The target was an ShKT domain-containing protein from unclassified Deltaproteobacteria, possibly just one domain of it.

Target sequence: MLLGGSQKSAEQVVVSERSKIHGIAQSLGLSDGTAAMVSGATRHSCLETCQLKDDLCRSSDTICDIAKQHHDAEFSDTCLWASTLCTEAKDSCRRCEP

Starting minibinder: SEEEEKKRVISEAEEKISKMSEEEVEETLEKLSEKSPPFKKYREKALEKGVAKSPEFLASLVVRRAIFNIRYEEAISVTREVILN

The two are predicted to dock like this:
Amino acid sequence: MLLGGSQKSAEQVVVSERSKIHGIAQSLGLSDGTAAMVSGATRHSCLETCQLKDDLCRSSDTICDIAKQHHDAEFSDTCLWASTLCTEAKDSCRRCEP
Amino acid sequence: SEEEEKKRVISEAEEKISKMSEEEVEETLEKLSEKSPPFKKYREKALEKGVAKSPEFLASLVVRRAIFNIRYEEAISVTREVILN
């Protein structure tokens, strides 16, 4: 995936990755403190949970890389939001594995 | 409202932080981390991800994240005690 080099391109990527993270987090029953995220959890196998964790954390890494490159306060805030959800997803995957 | 209170506390904290020396900001970050695990968690994440552009920026980012992502009363109370007091 190409990282946005311009401010507009970076914003488009961050919006897209944020939307992916929101959907995955909602599906896994993770919380970012908003009511919208806690409604939508679905049942997943352990394999599915850990695959979703990988996808979420990959999107999180993309956002955080962009935040570093652009020195943007909003991107940085989104990075911390995404990173927190990645940690929660990792915990979900860990609890699922023996 | 709760949203307005969060924004007001964040704005007041950011103003106070902007008037601190870098040394004072670093001490403030240490105090926040000692008082509350969420502040420590967000500080660590910001440093890990390389988005901490200055101590002032880091402190503002950590306060904003903690207030929006943890129990309102705890985050507000710690911010008031450490930064605004």
């Amino acid at each position: 995936m190409l990282l946005g080099g311009s401010q507009k391109s970076a914003e488009q990527v961050v919006v897209s990755e944020r939307s992916k993270i929101h959907g995955i987090a909602q599906s896994l029953g993770l919380s970012d403190g908003t009511a919208a995220m806690v409604s939508g959890a679905t049942r997943h196998s352990c394999l599915e949970t850990c695959q979703l964790k990988d996808d979420l954390c990959r999107s999180s890494d993309t956002i955080c890389d962009i935040a570093k490159q652009h020195h943007d306060a909003e991107f940085s805030d989104t990075c911390l939001w995404a990173s927190t959800l990645c940690t929660e997803a990792k915990d979900s995957c860990r609890r699922c594995e023996p | 409202s709760e949203e307005e209170e969060k924004k007001r506390v964040i704005s007041e904290a950011e103003e106070k932080i902007s008037k601190m020396s870098e040394e004072e900001v670093e001490e403030t970050l240490e105090k926040l981390s000692e008082k509350s695990p969420p502040f420590k968690k967000y500080r660590e994440k910001a440093l890990e991800k390389g988005v901490a552009k200055s101590p002032e920026f880091l402190a503002s980012l950590v306060v904003r994240r903690a207030i929006f992502n943890i129990r309102y009363e705890e985050a507000i109370s710690v911010t008031r005690e450490v930064i605004l007091n």

All structures and outcomes here were computed, and none was measured in an experiment.

Round 1 made the swaps R65G and N69D in the starting binder. R65 had formed a salt bridge with target D77 and rested against L80, while binder N69 had grazed target D32. Predicted binding under the pair was severely impaired, and both were dropped. The variant could not be placed reliably on the target. Glycine may have loosened the binder's fourth helix, or the aspartate may have repelled target D32.

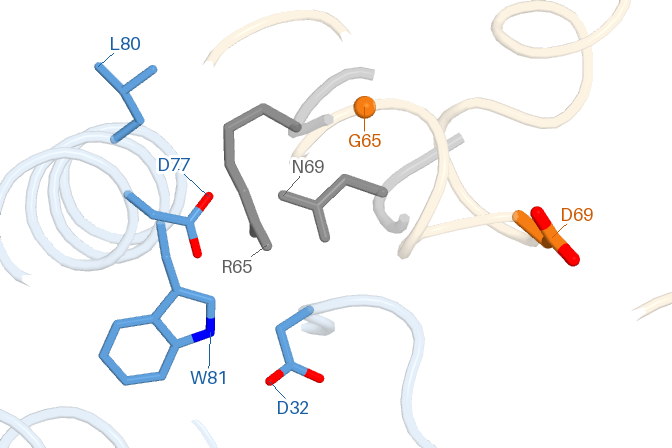
R65G and N69D laid onto the earlier pose, with old side chains in gray, new ones in orange and target D32, D77, L80 and W81 in blue. These views use one predicted model apiece and draw its polar contacts as dashes; some don't hold up in repeat predictions, and the text doesn't count them.

Round 2 tried I70K, at a binder loop position with no lasting target contact. Under this swap, predicted affinity went up, and the variant became the current lead. K70 lay against target G33. A flexible, charged side chain probably suited this edge of the site, near acidic target D32, better than a hydrophobic one.

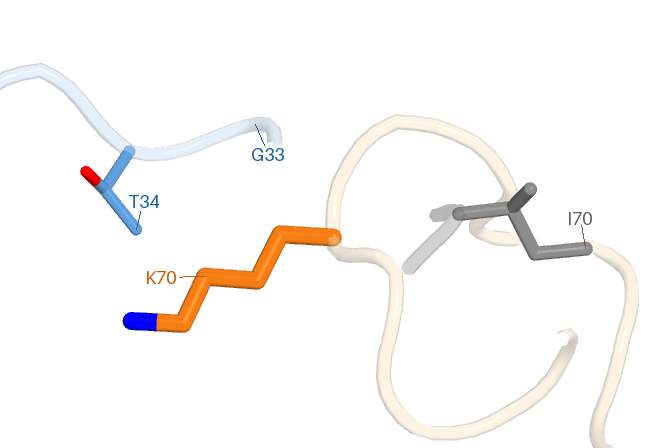
I70K beside target G33 and T34, with the old binder laid onto the new pose.

Round 3 tested N69K next door, where the asparagine had brushed target D32 and G33. The variant was predicted to bind worse than the current lead and was set aside. K69 kept only a faint contact with target G33, a change too small to explain the loss.

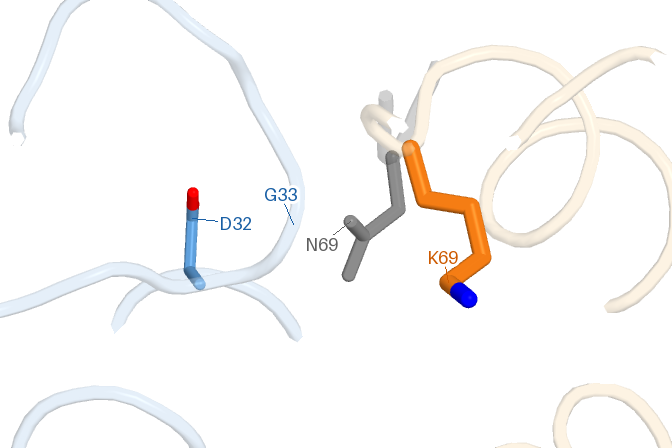
N69K near target D32 and G33.

Round 4 paired K45N with K70Y. K45, in the binder's third helix, had leaned on target L80 and S83, and K70 on target G33. Modelled binding was impaired, so neither swap was kept. N45 only skimmed target L80, S83 and T84, and Y70 hardly reached target D32 and G33, although binder Y42 picked up target T84. Looser packing at either swapped position could have been responsible.

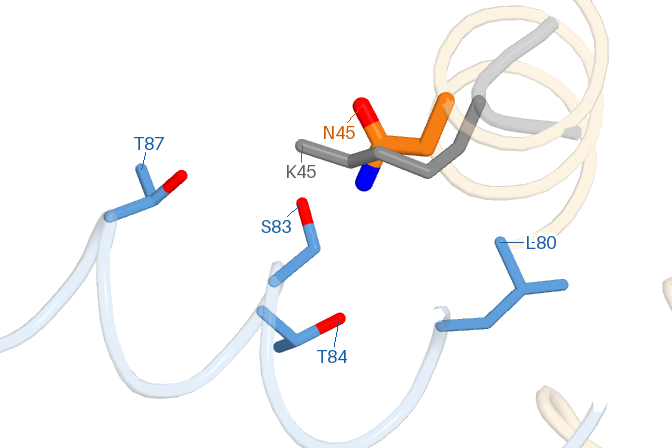
K45N with target L80, S83, T84 and T87.

Round 5 made F57E in the fourth helix, replacing a ring that had sat against target A73 and S76. Predicted affinity held steady, and the current lead stayed as it was. E57 had no persistent target contact, while binder Y42 gained a hydrogen bond to target D32. The ring's packing apparently contributed little.

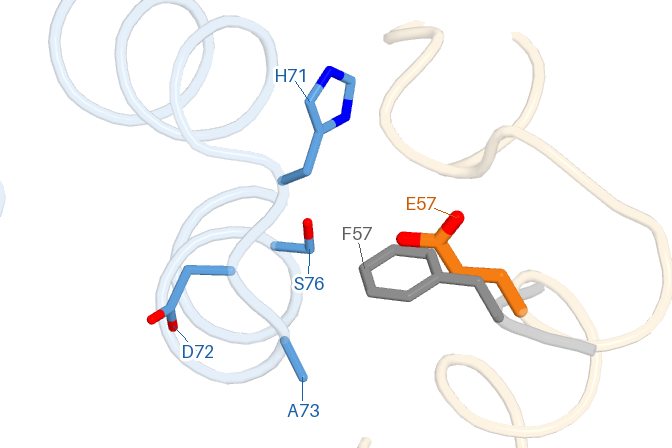
F57E with target H71, D72, A73 and S76.

Round 6 combined L61H and R65K, a turn apart on the fourth helix. L61 had nestled against target S76, D77 and L80, and R65 had touched target L80 and W81 while pairing with D77. The variant was predicted to bind far worse and was discarded. No dependable pose emerged. A polar ring in place of the central leucine was a plausible cause, though its effect could not be separated from the lysine's.

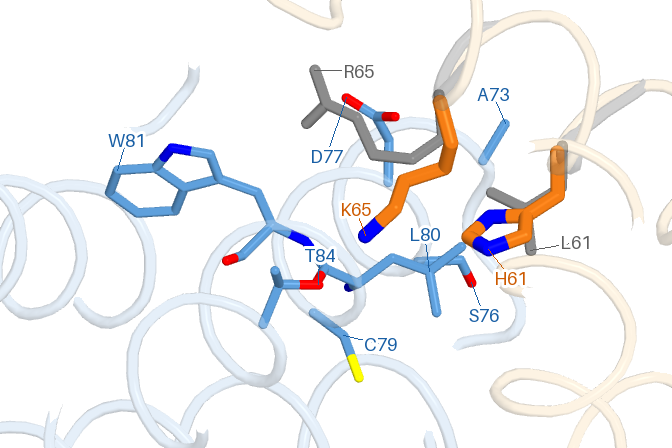
L61H and R65K laid onto the earlier pose, facing target S76, D77, L80 and W81.

Round 7 changed two binder loop lysines through K53S and K70L. They had contacted target H71 and G33, respectively. Computed binding was impaired, and both lysines stayed. S53 scarcely met target H71, and L70 only grazed target T34. The replacements may have lacked the reach or the charge of lysine.

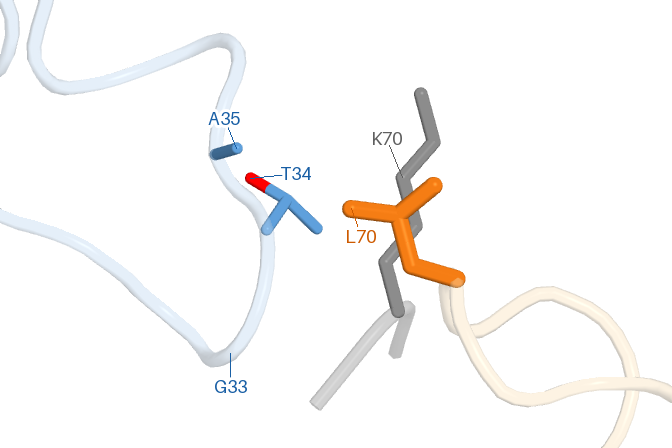
K70L beside target G33, T34 and A35.

Round 8 introduced A46P and R64H. A46, in the third helix, had touched target L80, and R64, in the fourth, had lain against target D77. Under these swaps, predicted affinity fell sharply, and neither was retained. The binder's placement became uncertain. Proline could have disrupted its helix, and histidine, shorter and mostly neutral, was probably a poor partner for the aspartate.

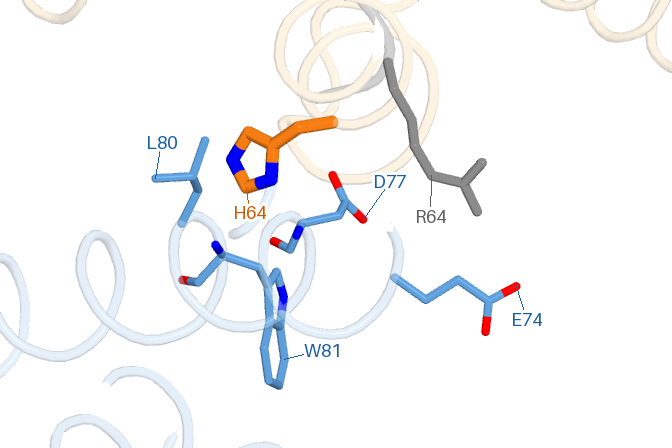
R64H laid onto the earlier pose, with target E74, D77, L80 and W81.

Round 9 replaced two aromatic residues through Y42I and F57S. Y42, in the third helix, had rested on target L80, and F57 on target A73 and S76. The variant was expected to bind worse and was not carried forward. I42 made only slight contact with target L80 and S57 had no steady partner, although the backbone of binder V51 gained a hydrogen bond to target S76. Since F57 had been dispensable in round 5, losing the tyrosine seemed the likelier cause, but neither swap was tested alone.

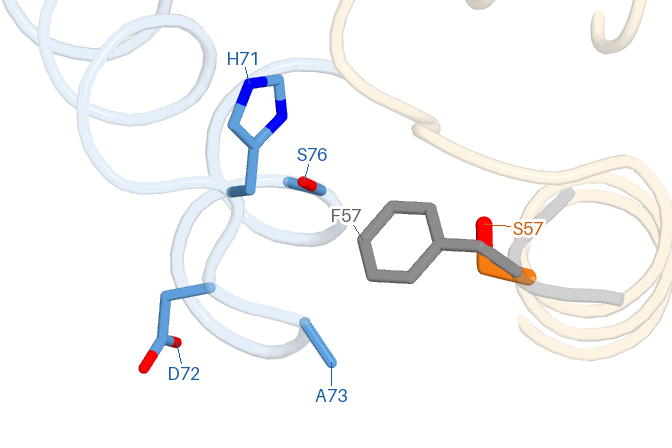
F57S with target H71, D72, A73 and S76.

Round 10 joined K53N to R64Y. K53 had met target H71, and R64 had met target D77. Predicted binding was greatly impaired, leaving the current lead unchanged. There was no trustworthy pose to inspect. As in round 8, a positive charge beside target D77 had been removed, which suggested a shared cause, though a second swap again clouded the comparison.

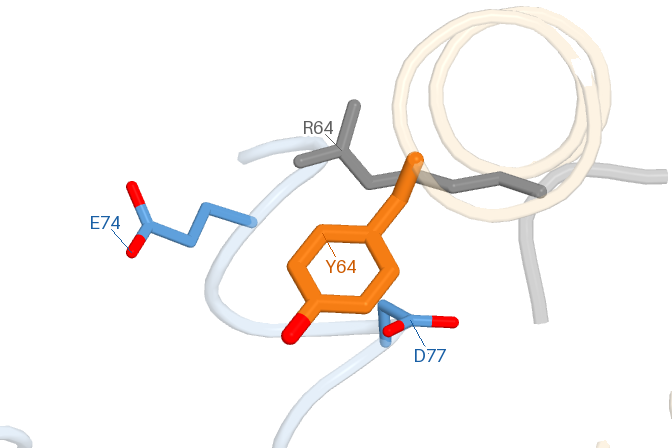
R64Y near target E74 and D77.

Round 11 made K49I and R65Q. K49, in the third helix, had touched target C64 and C79, while R65 had bridged to target D77 and contacted L80 and W81. Modelled affinity rose, and both swaps entered the current lead. I49 kept the two cysteine contacts, added target L80 and S83, and formed a backbone hydrogen bond to target K68. Q65 still lay against target L80 and W81, without the salt bridge. That bridge was evidently not essential here, and isoleucine plausibly fitted the largely nonpolar patch better than lysine, but the gain belonged to the pair.

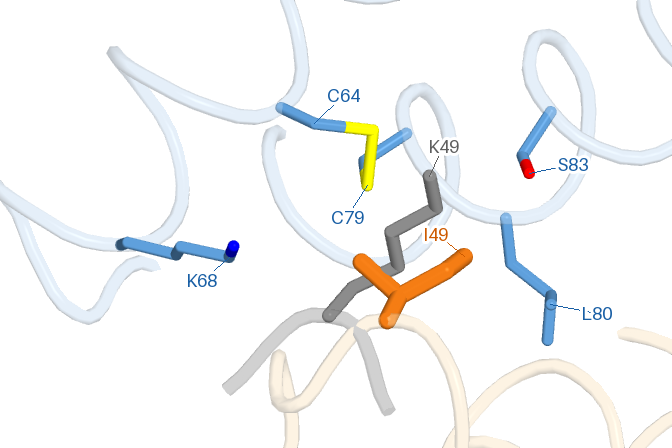
K49I among target C64, K68, C79, L80 and S83.

Round 12 tested R64W alone. In the current lead, R64 both pressed against target D77 and formed a salt bridge with it. The R64W variant was predicted to bind far worse and was rejected. It gave no reliable pose. Together with the histidine and tyrosine variants, this suggested that a ring could not stand in for a long, positive side chain beside target D77.

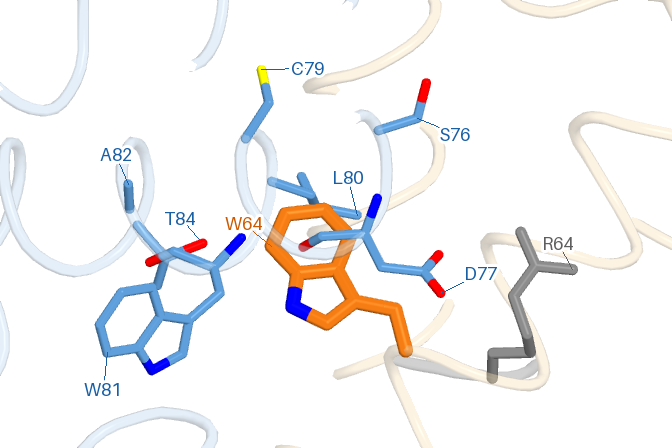
R64W laid onto the earlier pose, near target S76, D77, L80 and W81.

Round 13 combined K45I with F57E. K45 had contacted target L80 and S83 and hydrogen-bonded to T87, while F57 had covered target A73 and S76. Predicted binding was improved, and this variant became the current lead. I45 gave up the hydrogen bond but fitted against target L80, S83 and T84, and binder K41 gained a salt bridge to target E88. E57 again had no stable contact. Because F57E alone had made little difference in an earlier design, K45I was the likelier contributor, perhaps by supplying nonpolar packing that the asparagine of round 4 could not.

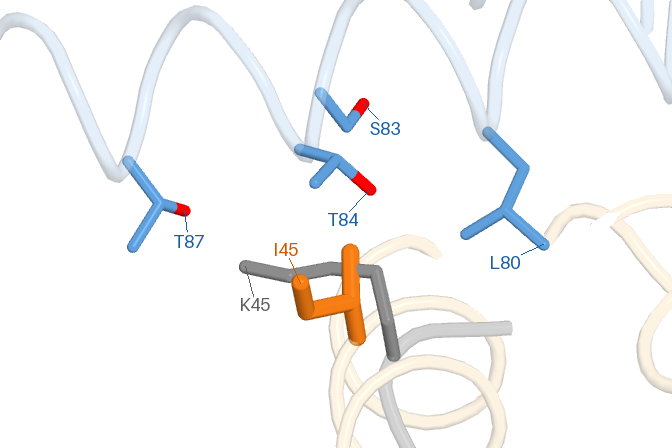
K45I with target L80, S83, T84 and T87.

Round 14 tried L61Y, where the leucine sat against target S76, D77 and L80. Under this swap, computed affinity dropped steeply, and the leucine stayed. The complex could not be modelled with confidence. Tyrosine was probably too bulky for this spot, and a poor fit for rigid, polar rings would also agree with the histidine variant of round 6.

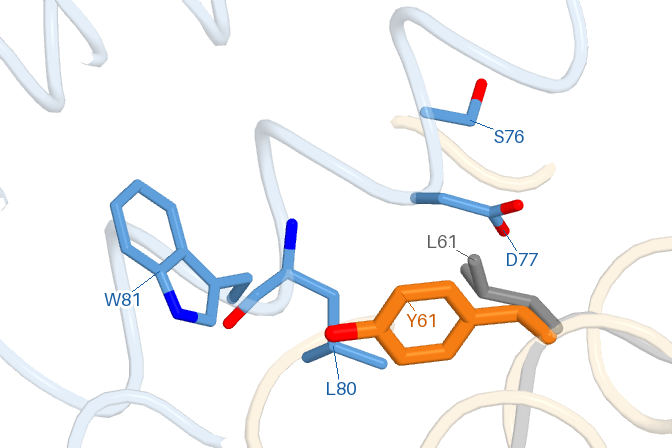
L61Y laid onto the earlier pose, facing target S76, D77, L80 and W81.

Round 15 paired I49V with F68I. I49 had touched target C79 and S83 and made a backbone hydrogen bond to target K68, while binder F68, in the fourth helix, had only brushed target G33. The variant was predicted to bind about as well and did not replace the current lead. V49 kept the hydrogen bond and rested on target C64, I68 made no lasting contact, and binder Y42 gained contact with target L80. A smaller branched side chain seemed adequate at position 49.

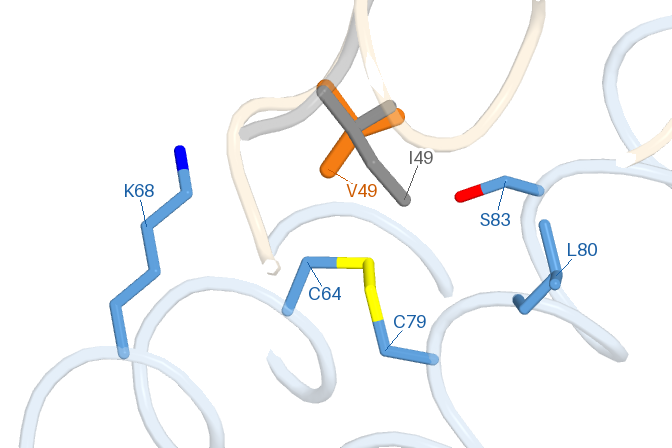
I49V among target C64, K68, C79, L80 and S83.

Round 16 made R64H and Q65I. R64 had held the salt bridge to target D77, and Q65 had lain along target L80 and W81. Modelled binding was heavily impaired, and both swaps were dropped. No convincing pose was found. Loss of the arginine fitted the earlier results at binder position 64, so the effect of Q65I itself remained unknown.

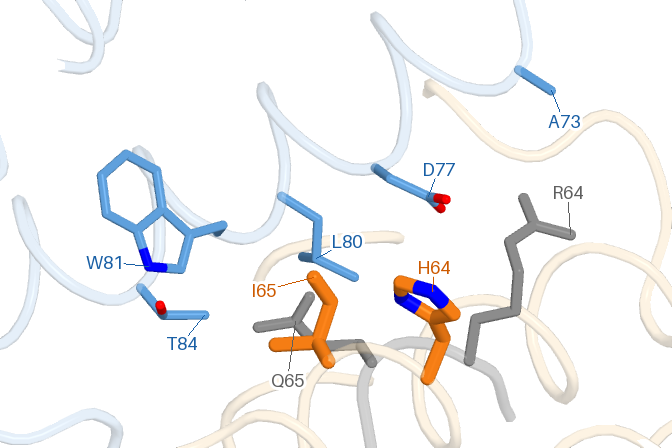
Q65I and R64H with target A73, D77, L80, W81 and T84.

The best design overall came from round 13 and carried K45I, K49I, F57E, R65Q and I70K. It was predicted to bind far better than the start, with a confidently modelled interface.

Final sequence: SEEEEKKRVISEAEEKISKMSEEEVEETLEKLSEKSPPFKKYREIALEIGVAKSPEELASLVVRQAIFNKRYEEAISVTREVILN

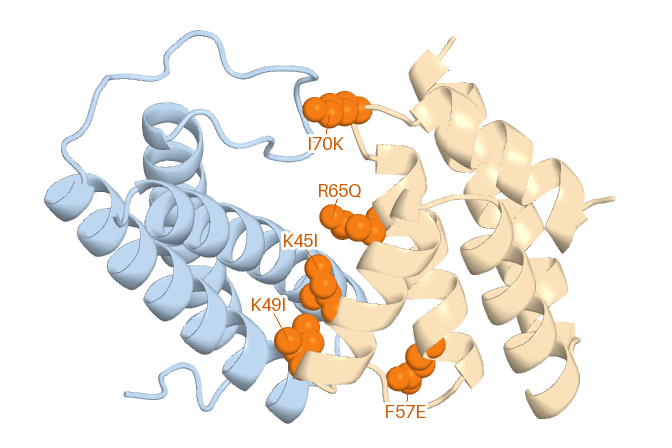
The whole final complex, with the target in pale blue, the binder in pale orange and side chains that differ from the start as orange spheres.

The predictions favored a binder that surrounded target L80 with compact nonpolar side chains and set a positive charge beside target D77. On the binder's fourth helix, that meant leucine at 61 and arginine at 64, with glutamine sufficient at 65 against target L80 and W81. On the third helix, the favored combination was isoleucine at 45, alanine at 46 and isoleucine or valine at 49, with Y42 against target T84 and K41 paired with target E88. In the binder's loops, V51 met target S76 and C79, K53 met target H71, and lysine was preferred at 70, although it had no steady contact in the final complex. Position 57 did not need an aromatic ring.

The clearest things to avoid were rings at binder positions 61 and 64, followed by lysine at 69. Glycine or proline in the contacting helices, and shorter replacements for Y42 or K53, also accompanied weaker predicted binding, though each was tried only alongside another swap.